Researcher: The target is eS24, a protein of the small ribosomal subunit from Thermoprotei, and the site is a mostly helical surface with both hydrophobic and polar side chains. The binder is a nanobody.

Target sequence: MGKNVQVGEFAGEVVEEKYNPLIRRREVVLRIGHVGKGTISRGLVRAELARLYNVSVEHVYVKKIETEYGMGVSVVKAHIYDSPDRARYFEPEYIVKRNEEALQKLQQAQGG

Starting nanobody: QVQLQESGGGLVQPGGSLRLSCAASGFTSSNLYRYWVRQAPEKGLEWVSVISDSGYYIYYADSVKGRFTVSRDNAKNTLYLQMNSLKPEDAAQYYCAKSDGLFLYSGDYVRGQGTQVTVSS

Predicted starting complex, target first:
Amino acid sequence: MGKNVQVGEFAGEVVEEKYNPLIRRREVVLRIGHVGKGTISRGLVRAELARLYNVSVEHVYVKKIETEYGMGVSVVKAHIYDSPDRARYFEPEYIVKRNEEALQKLQQAQGG
Amino acid sequence: QVQLQESGGGLVQPGGSLRLSCAASGFTSSNLYRYWVRQAPEKGLEWVSVISDSGYYIYYADSVKGRFTVSRDNAKNTLYLQMNSLKPEDAAQYYCAKSDGLFLYSGDYVRGQGTQVTVSS
Repeated sequence: MGKNVQVGEFAGEVVEEKYNPLIRRREVVLRIGHVGKGTISRGLVRAELARLYNVSVEHVYVKKIETEYGMGVSVVKAHIYDSPDRARYFEPEYIVKRNEEALQKLQQAQGG
Repeated sequence: QVQLQESGGGLVQPGGSLRLSCAASGFTSSNLYRYWVRQAPEKGLEWVSVISDSGYYIYYADSVKGRFTVSRDNAKNTLYLQMNSLKPEDAAQYYCAKSDGLFLYSGDYVRGQGTQVTVSS
């Protein structure tokens, strides 16, 4: 049984986890149930994975979120790096930007 | 046991500057974010800024953006808040806080006793 996670109102589970020692990052797959509920926030997933793995958000990058149509489940793939410098070196720029923008939107909404 | 001590508060004129410090002792590695929060009379607690342990993530409340700068000195285990162009509405008790959650309301946090900032002409 994998680790449990809560993303906003959605419950999920880490279903795969492996460590890539060449890059020094953890590669995880998360399954989130959201039957009859809206879309999964990339920013919240990023923040909750960071909390679950006891790192700050700059270690964590959500790669993709794929919804299994008809099941009400989304599968999330993410990378969790040993350090922010390694993340900046290996993670493609468009992924870094997407993850940063997702958090900025949530932070702004929280303040306003 | 973690202890946080804020200092650097005081009386300043509008437009003036102050630099707050937050020294941490007894620190464990379980809290990943540091915050500055403030509370004025008759108001709830308002977050001011957040910085991650690595310093890569920094964000400010809209009301202080451009005027306040958060920074840290890891060697001294100290958090700073440089406050410039101070306004009467910035007057408050300022606290530093530590949390393992990025969003203050979603996690437990530890804070100090605070330091008072007063802005008067």

How does the starting design sit on the site?

Modeller: The structures are models, so read every effect on binding as a prediction, not a measurement. Numbering runs sequentially along each chain, without an antibody scheme. Of the nanobody's three binding loops, CDR1 lies against target residues N54 to V57, CDR2 meets E58 and its surroundings, and CDR3 reaches the helix bearing L103, L106, Q107 and Q110. Each variant is compared with the parent sequence, meaning the best design so far.

Researcher: What does Y57→F + F103→W do, in CDR2 and CDR3?

Modeller: It is predicted to diminish binding. Binder Y57 rests on target V57 and L103 and hydrogen-bonds to Q107, while binder F103 lies against L106, Q107 and Q110. The variant cannot be placed reliably. Losing the tyrosine hydroxyl or adding tryptophan's bulk could be responsible.

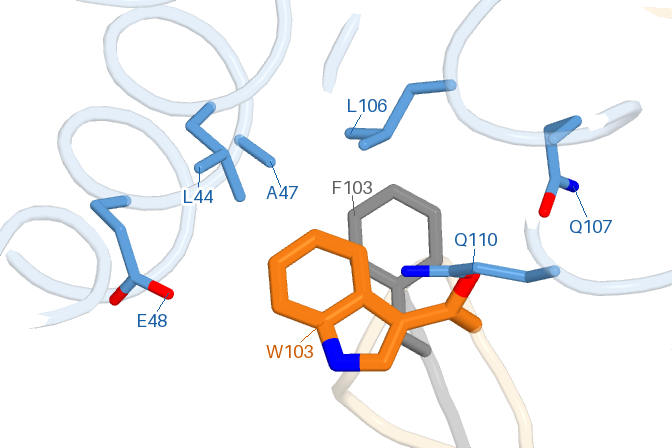
F103→W is shown with the old side chain in gray, the new one in orange, and target residues including L106, Q107 and Q110 in blue. The close-ups each come from a single predicted structure, whose polar contacts are dashed; the discussion ignores those that don't recur across predictions.

Researcher: And Y56→D + Y59→Q, both in CDR2?

Modeller: That pair underperforms in silico. Binder Y56 covers target E58 and P84 and hydrogen-bonds to D85, and binder Y59 leans on target Q107. No dependable pose emerges, but two aromatic surfaces are gone, and aspartate would plausibly be repelled by the two acidic neighbors.

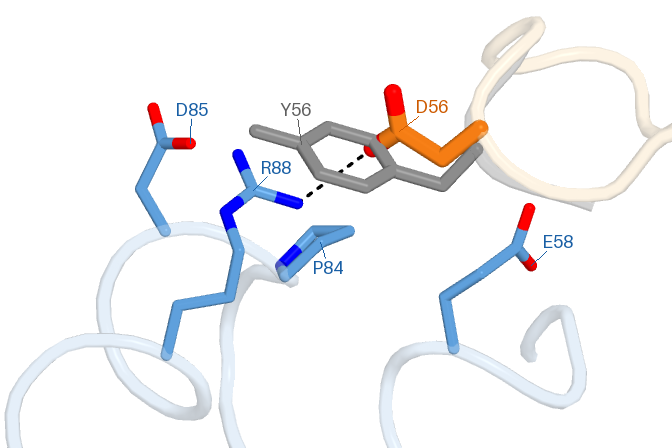
Y56→D is shown with target E58, P84, D85 and R88.

Researcher: How about D100→N + Y105→R in CDR3?

Modeller: It performs about the same in silico, so the parent sequence stays. Binder D100 and Y105 only graze target R51 and Q110, respectively. The new N100 makes no lasting contact, while R105 forms a salt bridge with target E48, and binder D108 gains one with target R51. However, R105 also presses against the positively charged R51, which may offset those attractions.

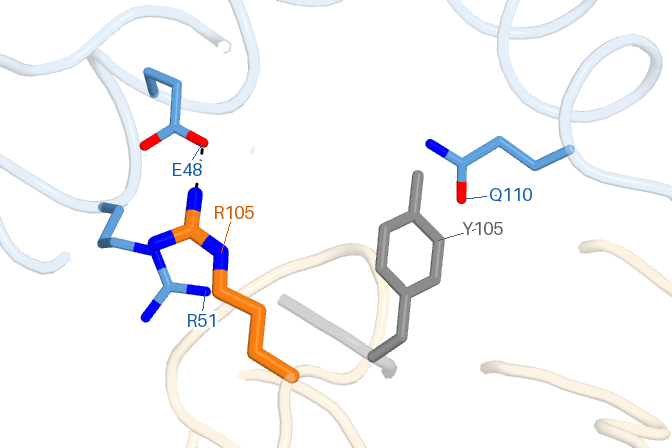
Y105→R appears beside target E48, R51 and Q110.

Researcher: What happens with L102→D, in the same loop?

Modeller: It is disfavored by the calculation. Binder L102 nestles against target V57 and L103, both hydrophobic. Where the aspartate would sit is uncertain, but burying a charge there would probably cost it its surrounding water with little in return.

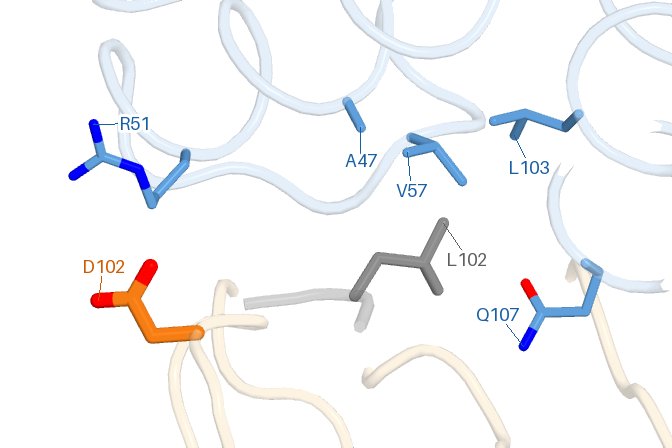
L102→D is overlaid on the parent pose near target V57, L103 and Q107.

Researcher: What about L32→T in CDR1?

Modeller: This mutation is predicted to diminish binding. Binder L32 lies along target N54, V55 and S56. Threonine is shorter, more polar and branched close to the backbone, so it may cover that stretch less well, though no trustworthy pose confirms this.

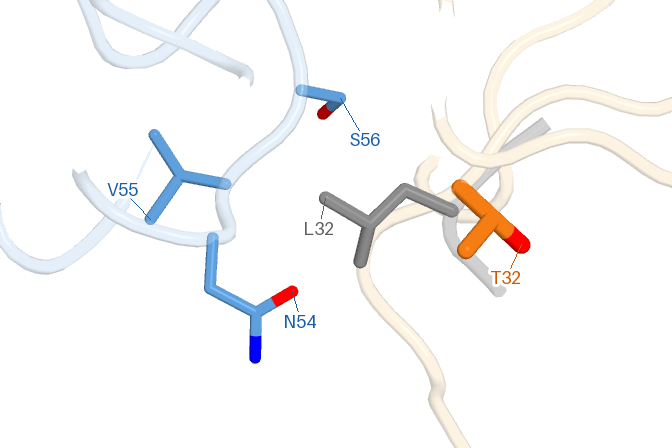
L32→T is shown with target N54, V55 and S56.

Researcher: And a larger residue there, L32→Y?

Modeller: It also underperforms in silico, with no clear placement against the target's N54 to S56 stretch. Since both a smaller and a larger side chain fall short, leucine's particular shape may suit this parent sequence.

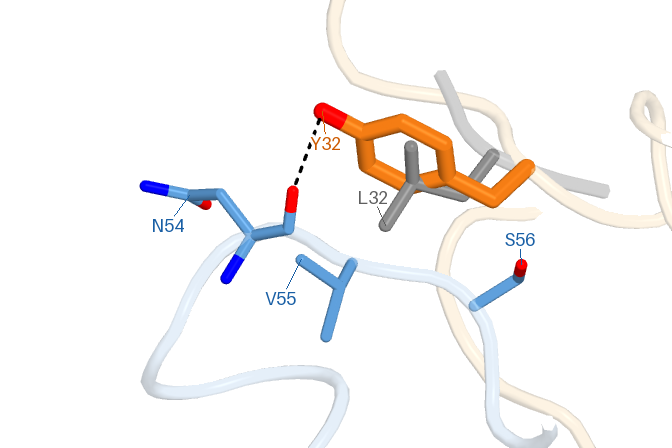
L32→Y appears alongside target N54, V55 and S56.

Researcher: How does the neighboring mutation Y33→H fare?

Modeller: It is strongly disfavored by the calculation. Binder Y33 rests on target S56 and hydrogen-bonds to the backbone of V57. The variant's contacts are unresolved. Histidine can form hydrogen bonds too, but may be too short to reach a backbone partner that has little freedom to move.

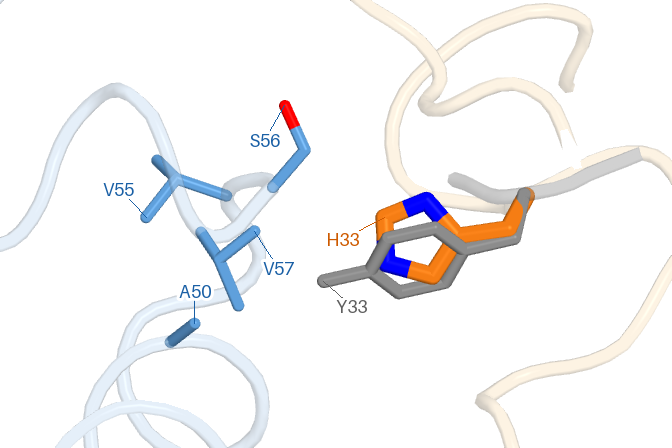
Y33→H is overlaid on the parent pose with target A50, V55, S56 and V57.

Researcher: What about Y33→A?

Modeller: It underperforms in silico, though less severely than histidine. Alanine has neither the ring nor the hydroxyl that tyrosine offers target S56 and V57, so both results suggest that tyrosine's reach matters. With neither variant reliably placed, the contacts cannot explain why histidine fares worse.

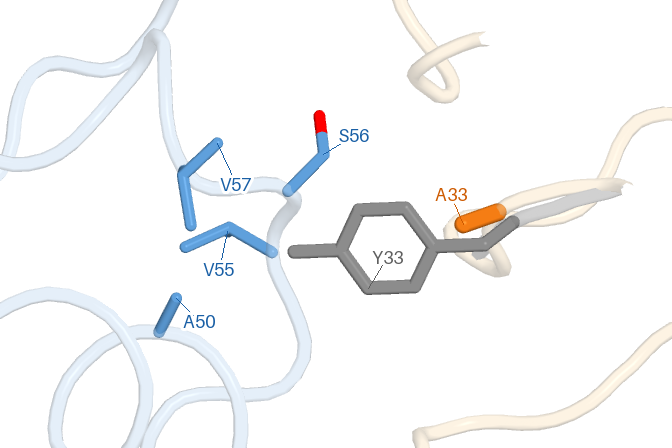
Y33→A is superimposed on the parent pose beside target A50, V55, S56 and V57.

Researcher: What comes of S54→T + F103→D, in CDR2 and CDR3?

Modeller: The pair is predicted to diminish binding greatly. Binder S54 hydrogen-bonds to target E58, and F103 covers part of the target helix around L106. Threonine keeps a hydroxyl but adds a methyl, while aspartate swaps a hydrophobic ring for a charge. Either could disturb the fit, and there is no credible pose to consult.

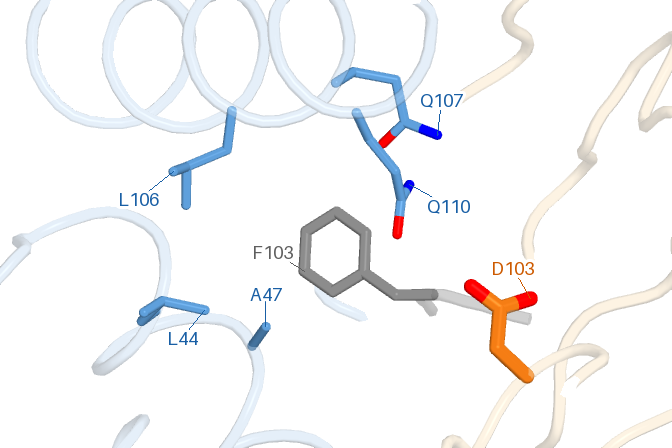
F103→D is overlaid on the parent pose near target L106, Q107 and Q110.

Researcher: And L32→A + S54→D?

Modeller: That variant underperforms by a wide margin in silico, and its position on the target is uncertain. Alanine would offer less surface to target N54, V55 and S56, and aspartate would replace a hydrogen-bond donor to target E58 with a like charge. Both may contribute.

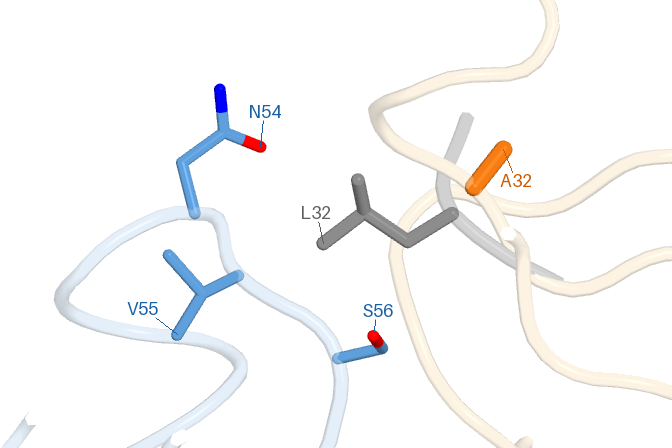
L32→A is laid onto the parent pose with target N54, V55 and S56.

Researcher: What does L32→S + F103→N give?

Modeller: The calculation strongly disfavors it. In the parent sequence these hydrophobic residues touch separate target patches, around V55 and L106. Smaller polar replacements probably weaken the packing, although the new contacts are unknown and the two effects cannot be separated.

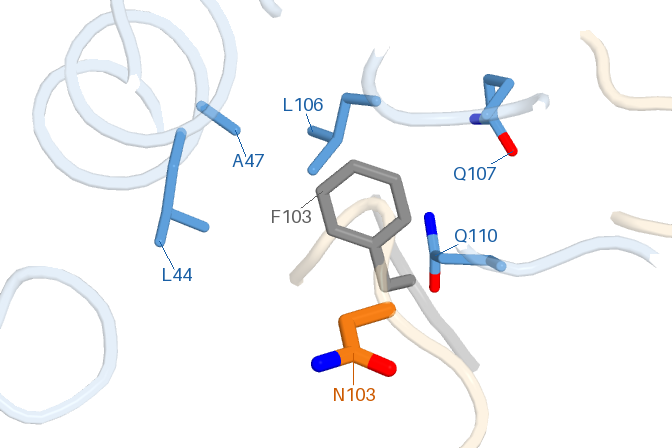
F103→N is shown with target L44, A47, L106, Q107 and Q110.

Researcher: How about Y56→N + L102→F?

Modeller: It is predicted to diminish binding. Asparagine lacks the ring that binder Y56 lays over target E58 and P84, and phenylalanine changes the shape presented to target V57 and L103. The model settles on no convincing arrangement, so either mutation could be the cause.

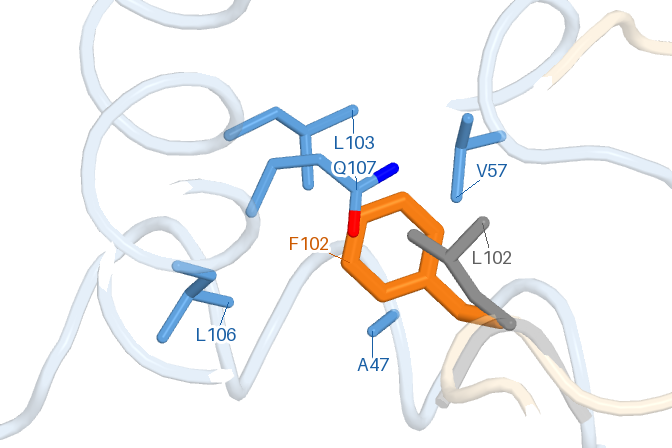
L102→F appears among target A47, V57, L103, L106 and Q107.

Researcher: What happens with D53→P in CDR2?

Modeller: It outperforms the parent sequence in silico and is carried forward. Binder D53 has no stable contact, whereas proline rests on target S56. Binder Y33 gains packing against target V57, and S52 against E58. Binder S54 now bonds to E58 through its backbone instead of its side chain, while L32 loses touch with target N54 and V55. Proline restricts the backbone and may hold the loop in a suitable shape; removing a negative charge near E58 could also help.

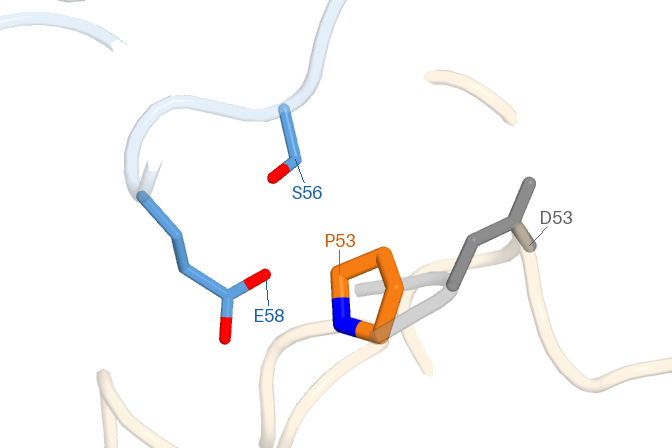
D53→P is shown beside target S56 and E58.

Researcher: With P53 in place, what does F103→L do?

Modeller: It is predicted to diminish binding sharply. Binder F103 still lies against target L106, Q107 and Q110. Leucine is hydrophobic too, but may not replace the ring's broad, flat surface in this setting. The variant has no reliable pose to check that against.

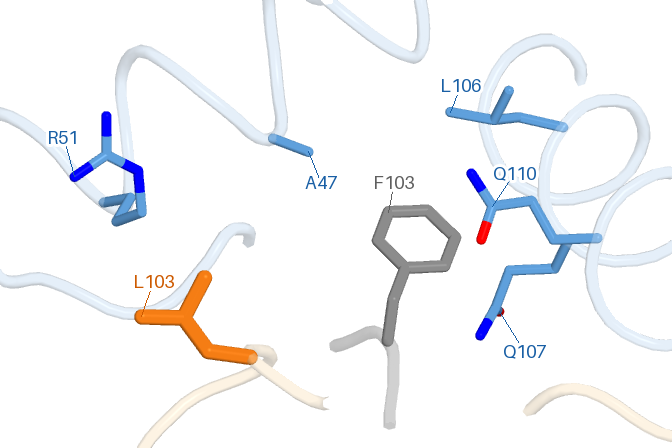
F103→L is overlaid on the parent pose near target L106, Q107 and Q110.

Researcher: And S54→A + F103→L?

Modeller: This pair is predicted to boost binding greatly, and it becomes the parent sequence. Binder A54 keeps serine's backbone hydrogen bond to target E58 and its packing against P84. The binder's new L103 makes no persistent contact, but its neighbors engage: binder L104 meets target L106 and Q107, and binder Y105 meets target L44.

Because F103→L alone fares so poorly, S54→A makes the difference in this combination, though its effect alone is unknown. A backbone bond needs no hydroxyl, which may be why alanine fits, but its unchanged contacts do not explain so large a gain.

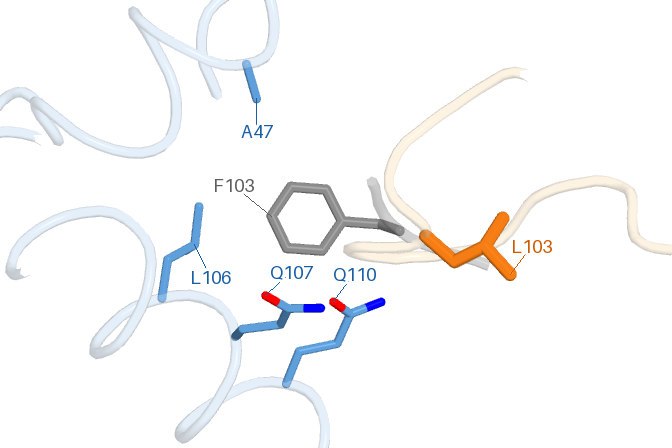
F103→L, in the double variant, appears with target A47, L106, Q107 and Q110.

Researcher: From that parent sequence, how does P53→L + Y59→F fare?

Modeller: It underperforms badly in silico. Binder L53 loses proline's contact with target S56, while F59 keeps tyrosine's contacts with target Q107 and Q108 and adds Q104. The nanobody shifts, and its L32 regains target V55. Meanwhile binder S52 and A54 stop packing against target E58 and P84, respectively, and binder G55 loses its backbone bond to E58. That suggests a loop loosened without proline, but Y59→F may share the blame.

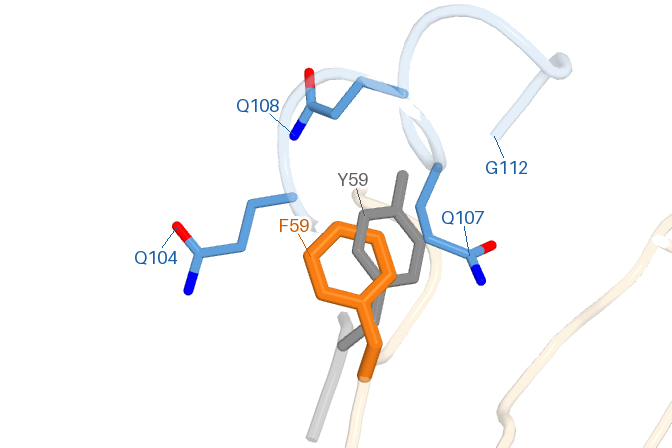
Y59→F is shown with target Q104, Q107, Q108 and G112.

Researcher: What about S52→E in CDR2?

Modeller: It is heavily disfavored by the calculation. Binder S52 sits against target E58 and hydrogen-bonds to it. The variant's placement is unclear, but glutamate would probably crowd this spot and set one negative charge against another.

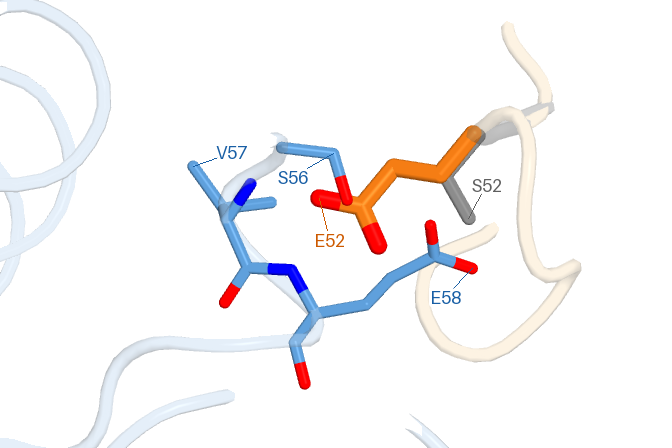
S52→E is laid onto the parent pose beside target S56, V57 and E58.

Researcher: And L102→F by itself?

Modeller: It is predicted to diminish binding. Binder L102 touches target L103 and Q107 and makes a backbone hydrogen bond to R51. Phenylalanine adds target V57 and L106, but that bond disappears and the nanobody repositions. Binder Y35 and W47 gain contacts with target Q110 and Q107, respectively. Binder Y57 trades its hydrogen bond to target Q107 for one to R46, and both it and I58 lose their hold on target Q104. The larger ring seems to gain local packing at the expense of CDR2.

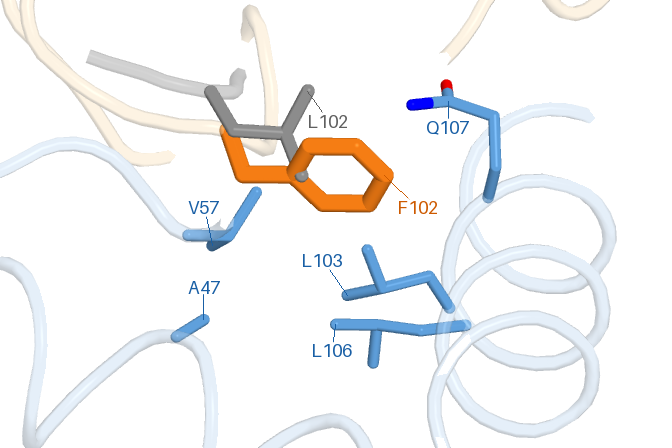
L102→F is shown with target A47, V57, L103, L106 and Q107.

Researcher: Which design comes out best overall?

Modeller: The one carrying D53→P + S54→A + F103→L. It far outperforms the starting nanobody in silico, and its interface is predicted with moderate confidence.

Final sequence: QVQLQESGGGLVQPGGSLRLSCAASGFTSSNLYRYWVRQAPEKGLEWVSVISPAGYYIYYADSVKGRFTVSRDNAKNTLYLQMNSLKPEDAAQYYCAKSDGLLLYSGDYVRGQGTQVTVSS

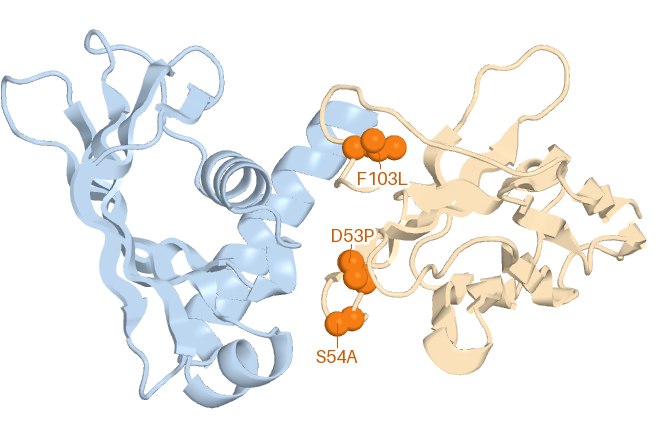
The final complex has the target in pale blue and the binder in pale orange, with the side chains from D53→P + S54→A + F103→L as orange spheres.

Researcher: So what does this target want from a binder?

Modeller: The predictions favor a compact, uncharged CDR2 turn around target E58. Binder S52 supplies a small hydrogen-bonding side chain, P53 probably supplies rigidity, and the backbones of A54, G55 and Y56 all bond to that glutamate. Tyrosines flank the turn: binder Y33 reaches the backbone of target V57, and binder Y56 covers target P84 and R88 while bonding to D85.

Along the target helix from L103 to Q110, the favored design uses aromatic Y57 and Y59 and aliphatic L102 and L104, supported by hydrogen bonds from the binder's I58 backbone and framework D62. Binder Y105 extends the contact to target L44. Leucine at binder position 103 is favored only alongside A54, so those choices belong together.

The predictions argue against acidic residues facing target E58 and D85, a charge or a larger ring at binder position 102, and shorter replacements for Y33. They favor preserving the CDR2 hydrogen bonds over adding packing that displaces them.